Design review of a minibinder against a Bacteroidales DUF4286 protein

The target was a DUF4286 domain-containing protein from Bacteroidales, possibly a single domain of it: MHLINTSFHAAKPIADAIIGDVRTILMPLMTGSSLFTDIVMAEILVEVDPDCKSFTLQGKADDLNKAMEWFQHEGQEFFNGLHRRYGQNVVYFTTPMRII

The starting design was a 76-residue helical minibinder: SDEEIADFLESQLEQILENLREAGTDERRKRRIARAVARELYFALLEANGGDGDGDPELVEMVEKLIADFLEELFQ

Computed backbone of the complex, before any changes:
């Protein structure tokens, strides 16, 4: 079992809009894929950059390779959309982890 | 496999670098991105060194190379 973690680091003025996009677009896409369970989004309370809000989206996956491929294809379409709308004001990074 | 995980991480780092080239070279933005990505790569490195299990020295070497290459390209 794996935990797929995507961190978002967004400029504060656009962070709420991105949280909304993740909730209304990305999370439903992840649910519809049937590759992920226990999907949760959380704000990262430790402030690293006072100009940014940081938050994470997590989902559990049994098949690591299919989950990584999903993020490289279907997930990448969502991320490309964020880049078109916000440019460098958002950074995102997906890290696969093993549940121990 | 370790190689598949490293390739997945590398492809994301390459995308970040490409996006930065499109937008230009704002030093404040570069530092912001470097901090965000360094945190994620440090976390990946801790996983590779073994949390509550055995370490994975092959993955550690791969992640260390990814970090070094990313920082070099970002600040060249």
């Amino acid at each position: 079992m794996h935990l797929i973690n995507t961190s978002f680091h967004a400029a504060k003025p656009i962070a709420d809009a991105i949280i909304g996009d993740v909730r209304t677009i990305l999370m439903p896409l992840m649910t519809g894929s049937s590759l992920f369970t226990d999907i949760v989004m959380a704000e990262i309370l430790v402030e690293v950059d006072p100009d940014c809000k940081s938050f994470t989206l997590q989902g559990k996956a049994d098949d690591l390779n299919k989950a990584m491929e999903w993020f490289q294809h279907e997930g990448q379409e969502f991320f490309n959309g964020l880049h078109r709308r916000y440019g460098q004001n958002v950074v995102y990074f997906t890290t696969p982890m093993r549940i121990i | 496999s370790d190689e598949e995980i490293a390739d997945f991480l590398e492809s994301q780092l390459e995308q970040i670098l490409e996006n930065l080239r499109e937008a230009g070279t704002d030093e404040r933005r570069k530092r912001r991105i470097a901090r965000a990505v360094a945190r994620e790569l440090y976390f990946a490195l801790l996983e590779a060194n073994g949390g509550d299990g055995d370490g994975d020295p092959e993955l550690v070497e791969m992640v260390e190379k990814l970090i070094a290459d990313f920082l070099e390209e970002l600040f060249q």

All structures and changes in binding described here were computed, not measured.

The binder's first two helices lay across the target's sheet and adjoining helices. Its Phe8 nestled among target Met68, Phe71, Gln72, Thr94 and Pro96, while its Leu9, Gln12, Leu13, Glu40 and Leu41 gathered around target Phe93. Each variant was compared with the working design, the best up to that point.

Variant 1. A23D/V63I changed an alanine resting against target Gln88 and a third-helix valine away from the interface. Predicted binding was on par with the working design, which was kept. Asp23 hydrogen-bonded to Gln88, but binder Asn19 and Glu22 lost hydrogen bonds, perhaps cancelling the gain.

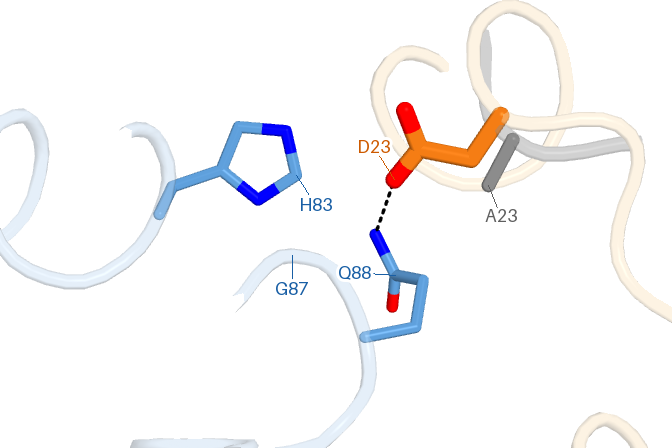
A23D is shown with the old side chain in gray, the new in orange, and target His83, Gly87 and Gln88 in blue. Dashes in these pictures mark polar contacts in a single prediction; the discussion ignores those that don't recur across predictions.

Variant 2. N19I/R32A replaced an asparagine touching target His83 and Gln88 and an arginine lying against target Asp49 and Cys52. Carrying both, the binder was predicted to be far weaker. No reliable pose emerged; removing arginine's positive charge from beside Asp49 may have contributed.

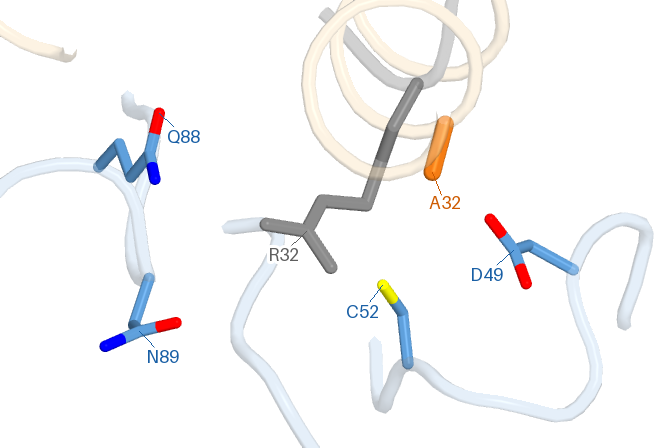
R32A is shown with target Asp49, Cys52, Gln88 and Asn89.

Variant 3. R28K/V37I/E40D changed an arginine without lasting target contact, a valine grazing target Val91, and a glutamate meeting target Ser7 and Phe93. With these present, the modelled hold tightened, and this became the working design. Ile37 reached Phe93, and Asp40 hydrogen-bonded to Ser7 and target His9. Fuller nonpolar packing and a better-placed carboxylate could both have helped.

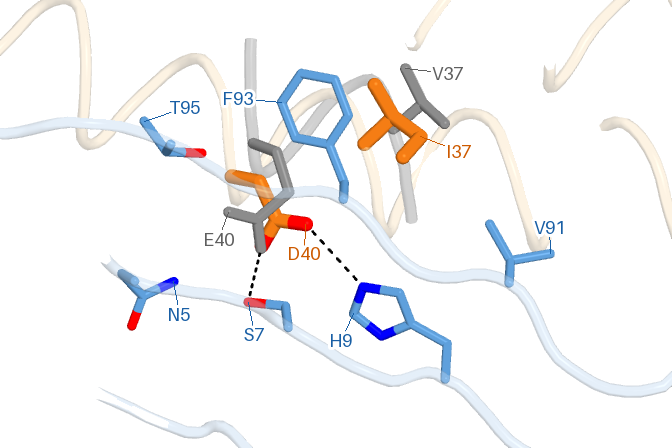
E40D and V37I are shown with target Ser7, His9, Val91 and Phe93.

Variant 4. Q12K/L13N/I16D altered a glutamine hydrogen-bonded to the backbone of target Thr94, a leucine on target Phe93 and an isoleucine on target Val91. Swapping these in left a far weaker predicted binder. It had no dependable pose, plausibly because charged and polar groups now faced a nonpolar patch.

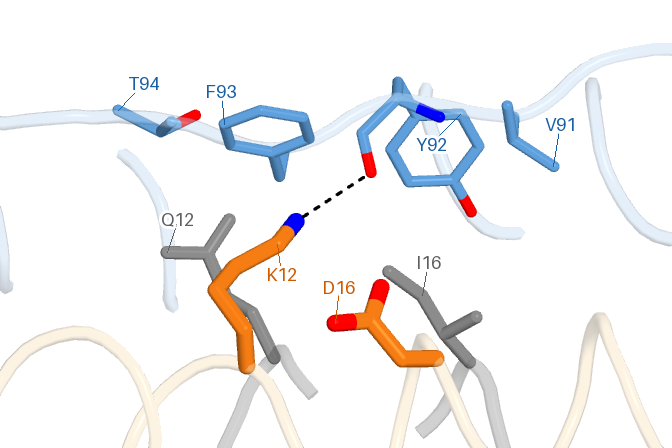
Q12K and I16D are shown with target Val91, Tyr92, Phe93 and Thr94.

Variant 5. I33V/A36N/I37W changed residues that met target Val91, His9 and Phe93, respectively. This variant was predicted to bind far more loosely. The complex could not be modelled with confidence; larger side chains at 36 and 37 may have crowded the sheet.

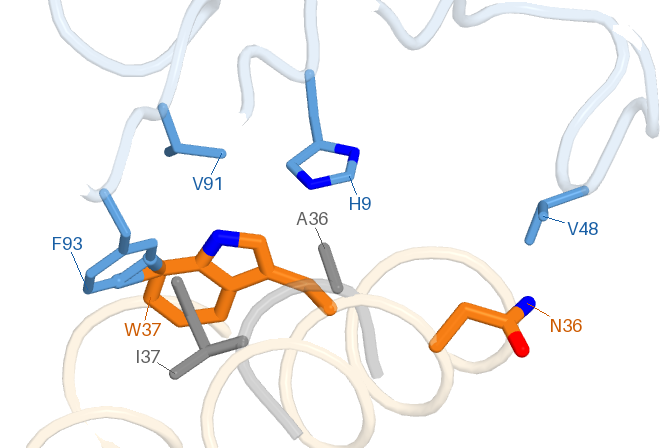
I37W and A36N are shown with target His9, Val48, Val91 and Phe93.

Variant 6. I16V/E47A shortened an isoleucine on target Val91 and a glutamate on target Met97. Computed binding was worse than the working design's. Val16 touched Val91 and Phe93, but Ala47 left Met97, and binder Leu9 shifted from Phe93 to target Pro96. Either loss might explain the decline.

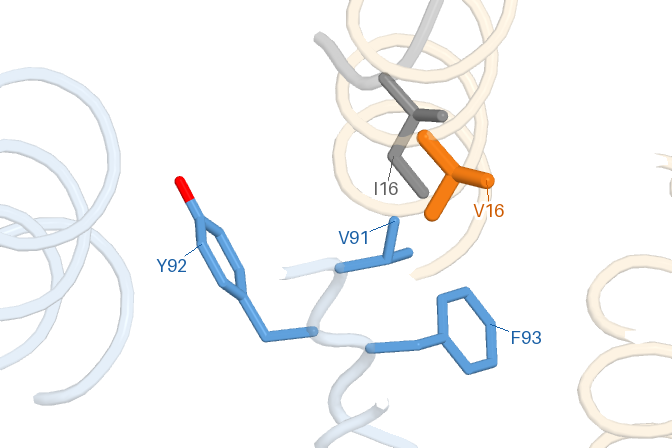
I16V is shown with target Val91, Tyr92 and Phe93.

Variant 7. L9I/Q12P replaced a leucine against target Phe93 and Thr95 and the glutamine bonded to target Thr94. With this pair, the binder was expected to be far weaker. No trustworthy pose was found. Proline disrupts helices and cannot reproduce glutamine's hydrogen bond, making it the likelier cause.

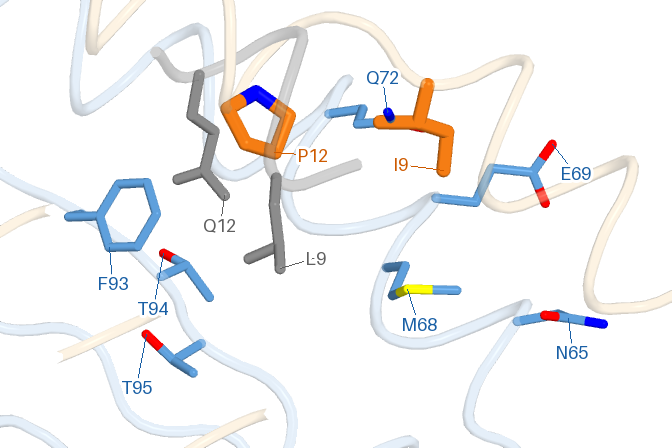
Q12P and L9I, laid onto the earlier design's pose, are shown with target Met68, Gln72, Phe93, Thr94 and Thr95.

Variant 8. R29D/R32H removed two arginines, one bonded to the backbone of target Gln88, the other salt-bridged to target Asp49. The predicted hold loosened greatly. The pose became uncertain, possibly because positive charge was lost and negative charge added near an acidic target loop.

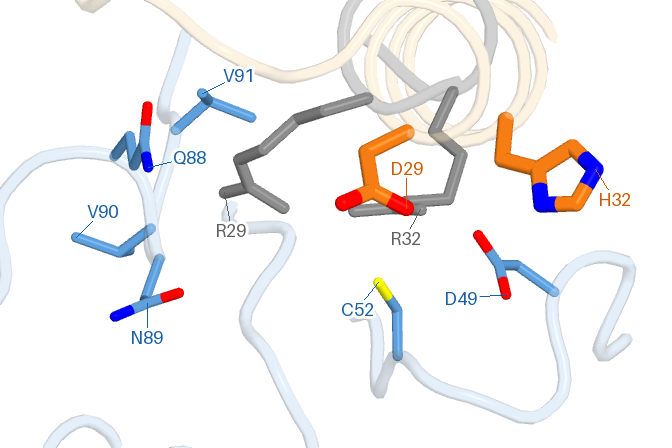
R32H and R29D are shown with target Asp49, Cys52, Gln88 and Asn89.

Variant 9. L20A/E47N changed a leucine with no persistent target contact and the glutamate on target Met97. The swap gave a stronger predicted binder, which became the working design. Asn47 kept Met97 and hydrogen-bonded to the backbone of target Arg98, a plausible benefit of its amide. Ala20 only brushed target Gln88. Binder Arg35 gained a salt bridge to target Asp49, while Ile16 and Ile33 left target Val91.

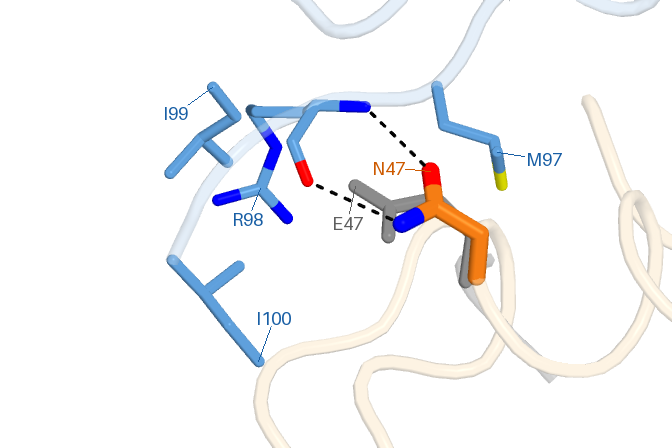
E47N is shown with target Met97, Arg98, Ile99 and Ile100.

Variant 10. R39F/F43L replaced an arginine that hydrogen-bonded to target His9, Val46 and Ser54 and lay against Ile44 and Val48, plus a phenylalanine lacking steady target contact. This variant bound more tightly in the prediction and was carried forward. Phe39 kept the Ile44 and Val48 packing, and Leu43 skimmed target Asn5. An aromatic ring may suit that nonpolar patch enough to outweigh the lost hydrogen bonds.

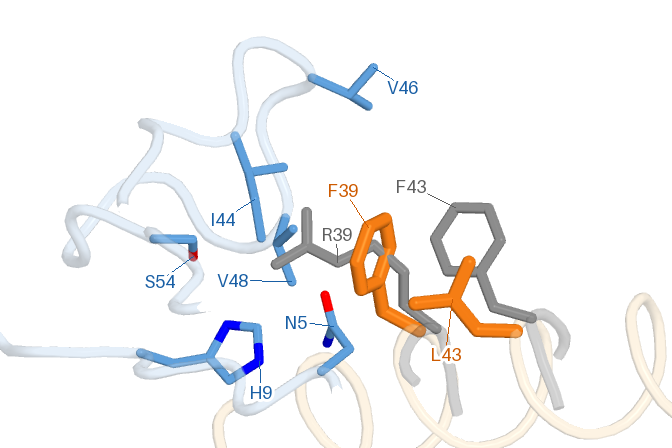
R39F and F43L are shown with target Asn5, His9, Ile44, Val46, Val48 and Ser54.

Variant 11. Q12H/I16M changed the glutamine bonded to target Thr94 and an isoleucine now only grazing target Tyr92 and Phe93. Predicted binding was far worse than the working design's, with no reliable pose. Every replacement of Gln12 had fared this way, suggesting that its amide mattered, although it was never edited alone.

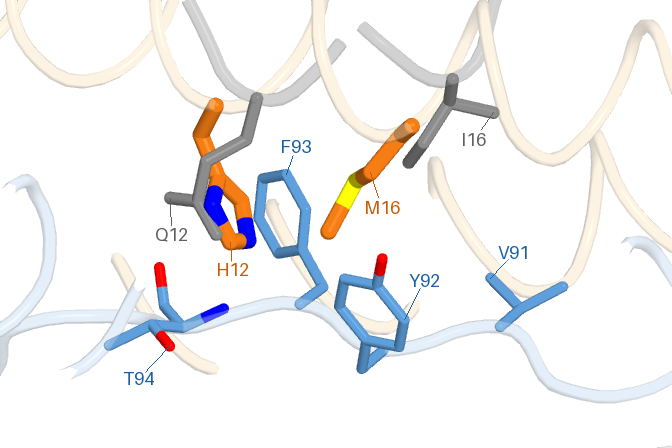
Q12H and I16M, laid onto the earlier design's pose, are shown with target Val91, Tyr92, Phe93 and Thr94.

Variant 12. A23D/G50A changed the alanine beside target Gln88 and a loop glycine just reaching target Arg98. Carrying these, the binder was predicted to be about the same, and the working design stood. Asp23 hydrogen-bonded to target His83 and Gln88, while Ala50 brushed target Ile100. Such bonds may do little more than replace those made with water.

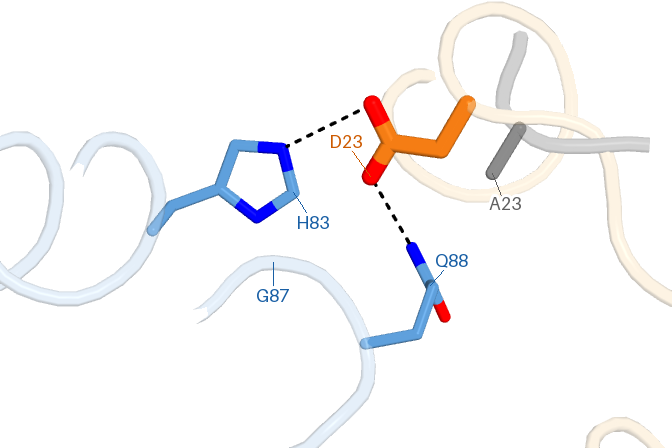
A23D is shown with target His83, Gly87 and Gln88.

Variant 13. N19Q/I67L altered the asparagine at target His83 and Gln88 and a third-helix isoleucine outside the interface. The modelled hold tightened, and both edits were kept. Gln19 stayed on His83 without the backbone bond to Gln88, and binder Gln15 gained a hydrogen bond to target Gln76. Both new residues favor helices more than the old, which may have steadied the binder.

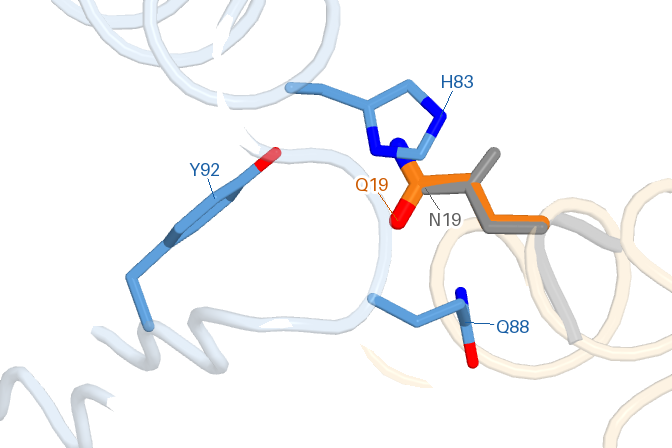
N19Q is shown with target His83, Gln88 and Tyr92.

Variant 14. Q19Y/I37V/N47I replaced residues contacting target His83, Phe93, and Met97 and Arg98, respectively. Swapping them in left a far weaker predicted binder without a dependable pose. Val37 had been tolerated at the start, so tyrosine's bulk or the loss of the Asn47 amide seemed likelier causes.

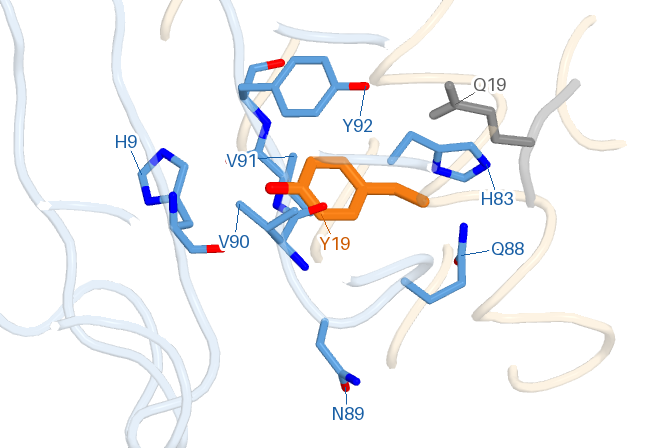
Q19Y, laid onto the earlier design's pose, is shown with target His83, Gln88 and Tyr92.

Variant 15. E4Q/F8L changed a glutamate grazing target Asn65 and Met68 and the phenylalanine nestled between the target's helix and sheet. This variant was computed to bind more loosely. Gln4 sat much like the glutamate, but Leu8 lost target Phe71 and Thr94, suggesting an underfilled pocket.

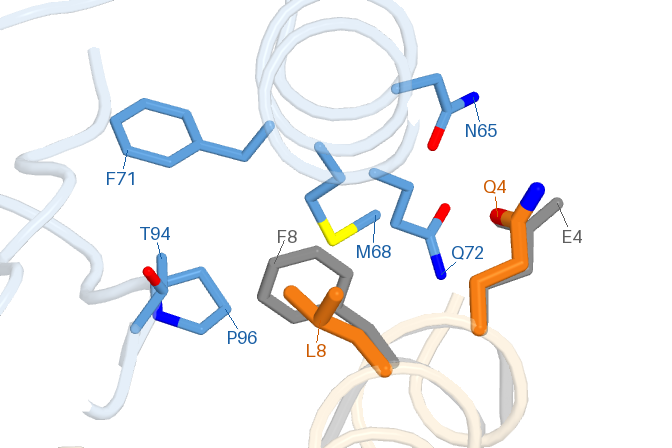
F8L and E4Q are shown with target Asn65, Met68, Phe71, Gln72, Thr94 and Pro96.

Variant 16. L9M/R29Q/G51A changed a leucine on target Phe93, an arginine at target Gln88 and Asn89, and a loop glycine clear of the target. Predicted binding improved, making this the working design. Met9 stayed on Phe93, Gln29 bonded to the Gln88 backbone, and Ala51 brushed target Ile100. These modest changes did not clearly explain the gain.

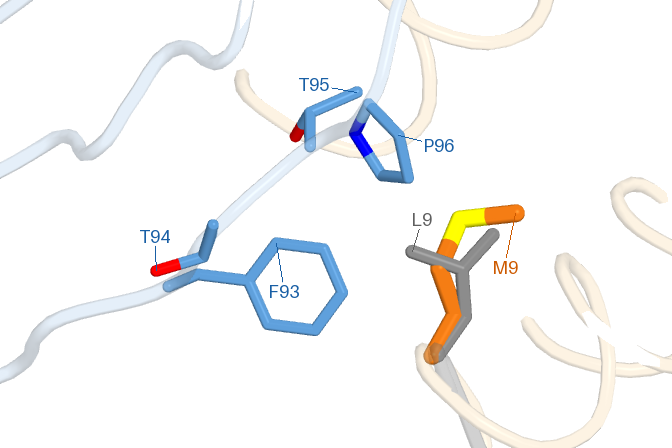
L9M is shown with target Phe93, Thr94, Thr95 and Pro96.

Variant 17. I5V/A23D altered an isoleucine against target Leu64 and the alanine beside target Gln88. With these edits, the binder was expected to be about as strong as the working design, which was retained. Val5 only skimmed Leu64, while Asp23 again bonded to target His83 and Gln88. Both sites seemed tolerant, though opposing effects could have cancelled.

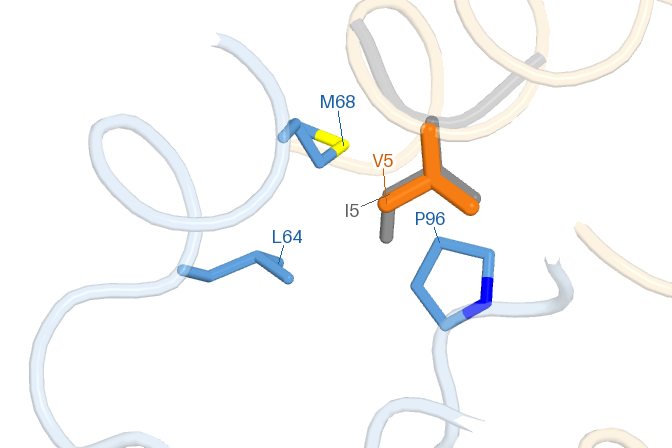
I5V is shown with target Leu64, Met68 and Pro96.

Variant 18. G50W/D54F changed a loop glycine grazing target Ile100 and an aspartate whose backbone bonded to target Arg98. The predicted hold loosened greatly. Neither aromatic residue kept contact with the target, and binder Asn47 also lost its Arg98 bond, suggesting that the bulky side chains reshaped the loop.

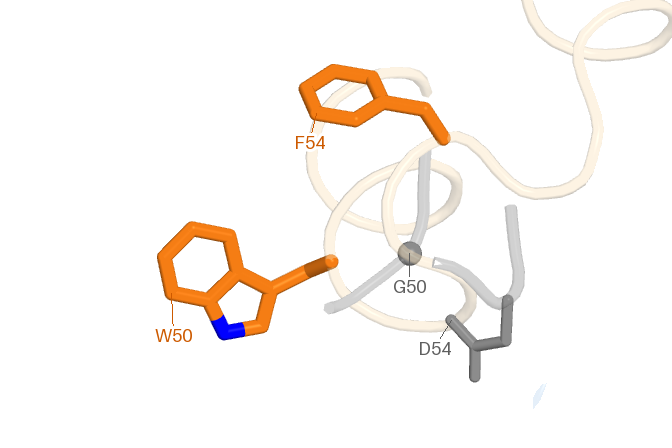
D54F and G50W are shown with the old binder laid onto the new pose and no target residue close enough to draw.

Variant 16 was the best overall, with a confidently modelled interface and far better predicted binding than the start: SDEEIADFMESQLEQILEQAREAGTDEKQKRRIARAIAFDLYLALLNANGADGDGDPELVEMVEKLLADFLEELFQ

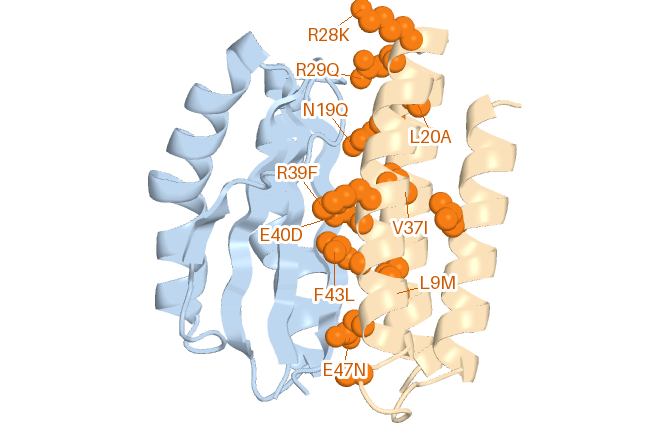
The final complex is shown with the target in pale blue, the binder in pale orange and side chains differing from the start as orange spheres.

The edits came in groups, so individual preferences remained inferences. The predictions favored a nonpolar center: binder Phe8 in the pocket by target Met68 and Phe71, Met9, Leu13, Ile37 and Leu41 around target Phe93, a small Ala36 against the sheet, and Phe39 on target Ile44 and Val48.

Around that center, they favored well-placed polar groups: binder Gln12, Gln29 and Asn47 bonded to the backbone of target Thr94, Gln88 and Arg98, Asp40 at target Ser7 and His9, and Gln19 against target His83. Binder Lys28, Arg32 and Arg35 supplied positive charge near target Asp49 and Asp51.

They disfavored replacing binder Gln12 or Arg32, shrinking Phe8, putting polar residues at 13 and 16, and adding large aromatics at 19, 37, 50 or 54. Extra hydrogen bonds from an aspartate at 23 brought no evident predicted benefit.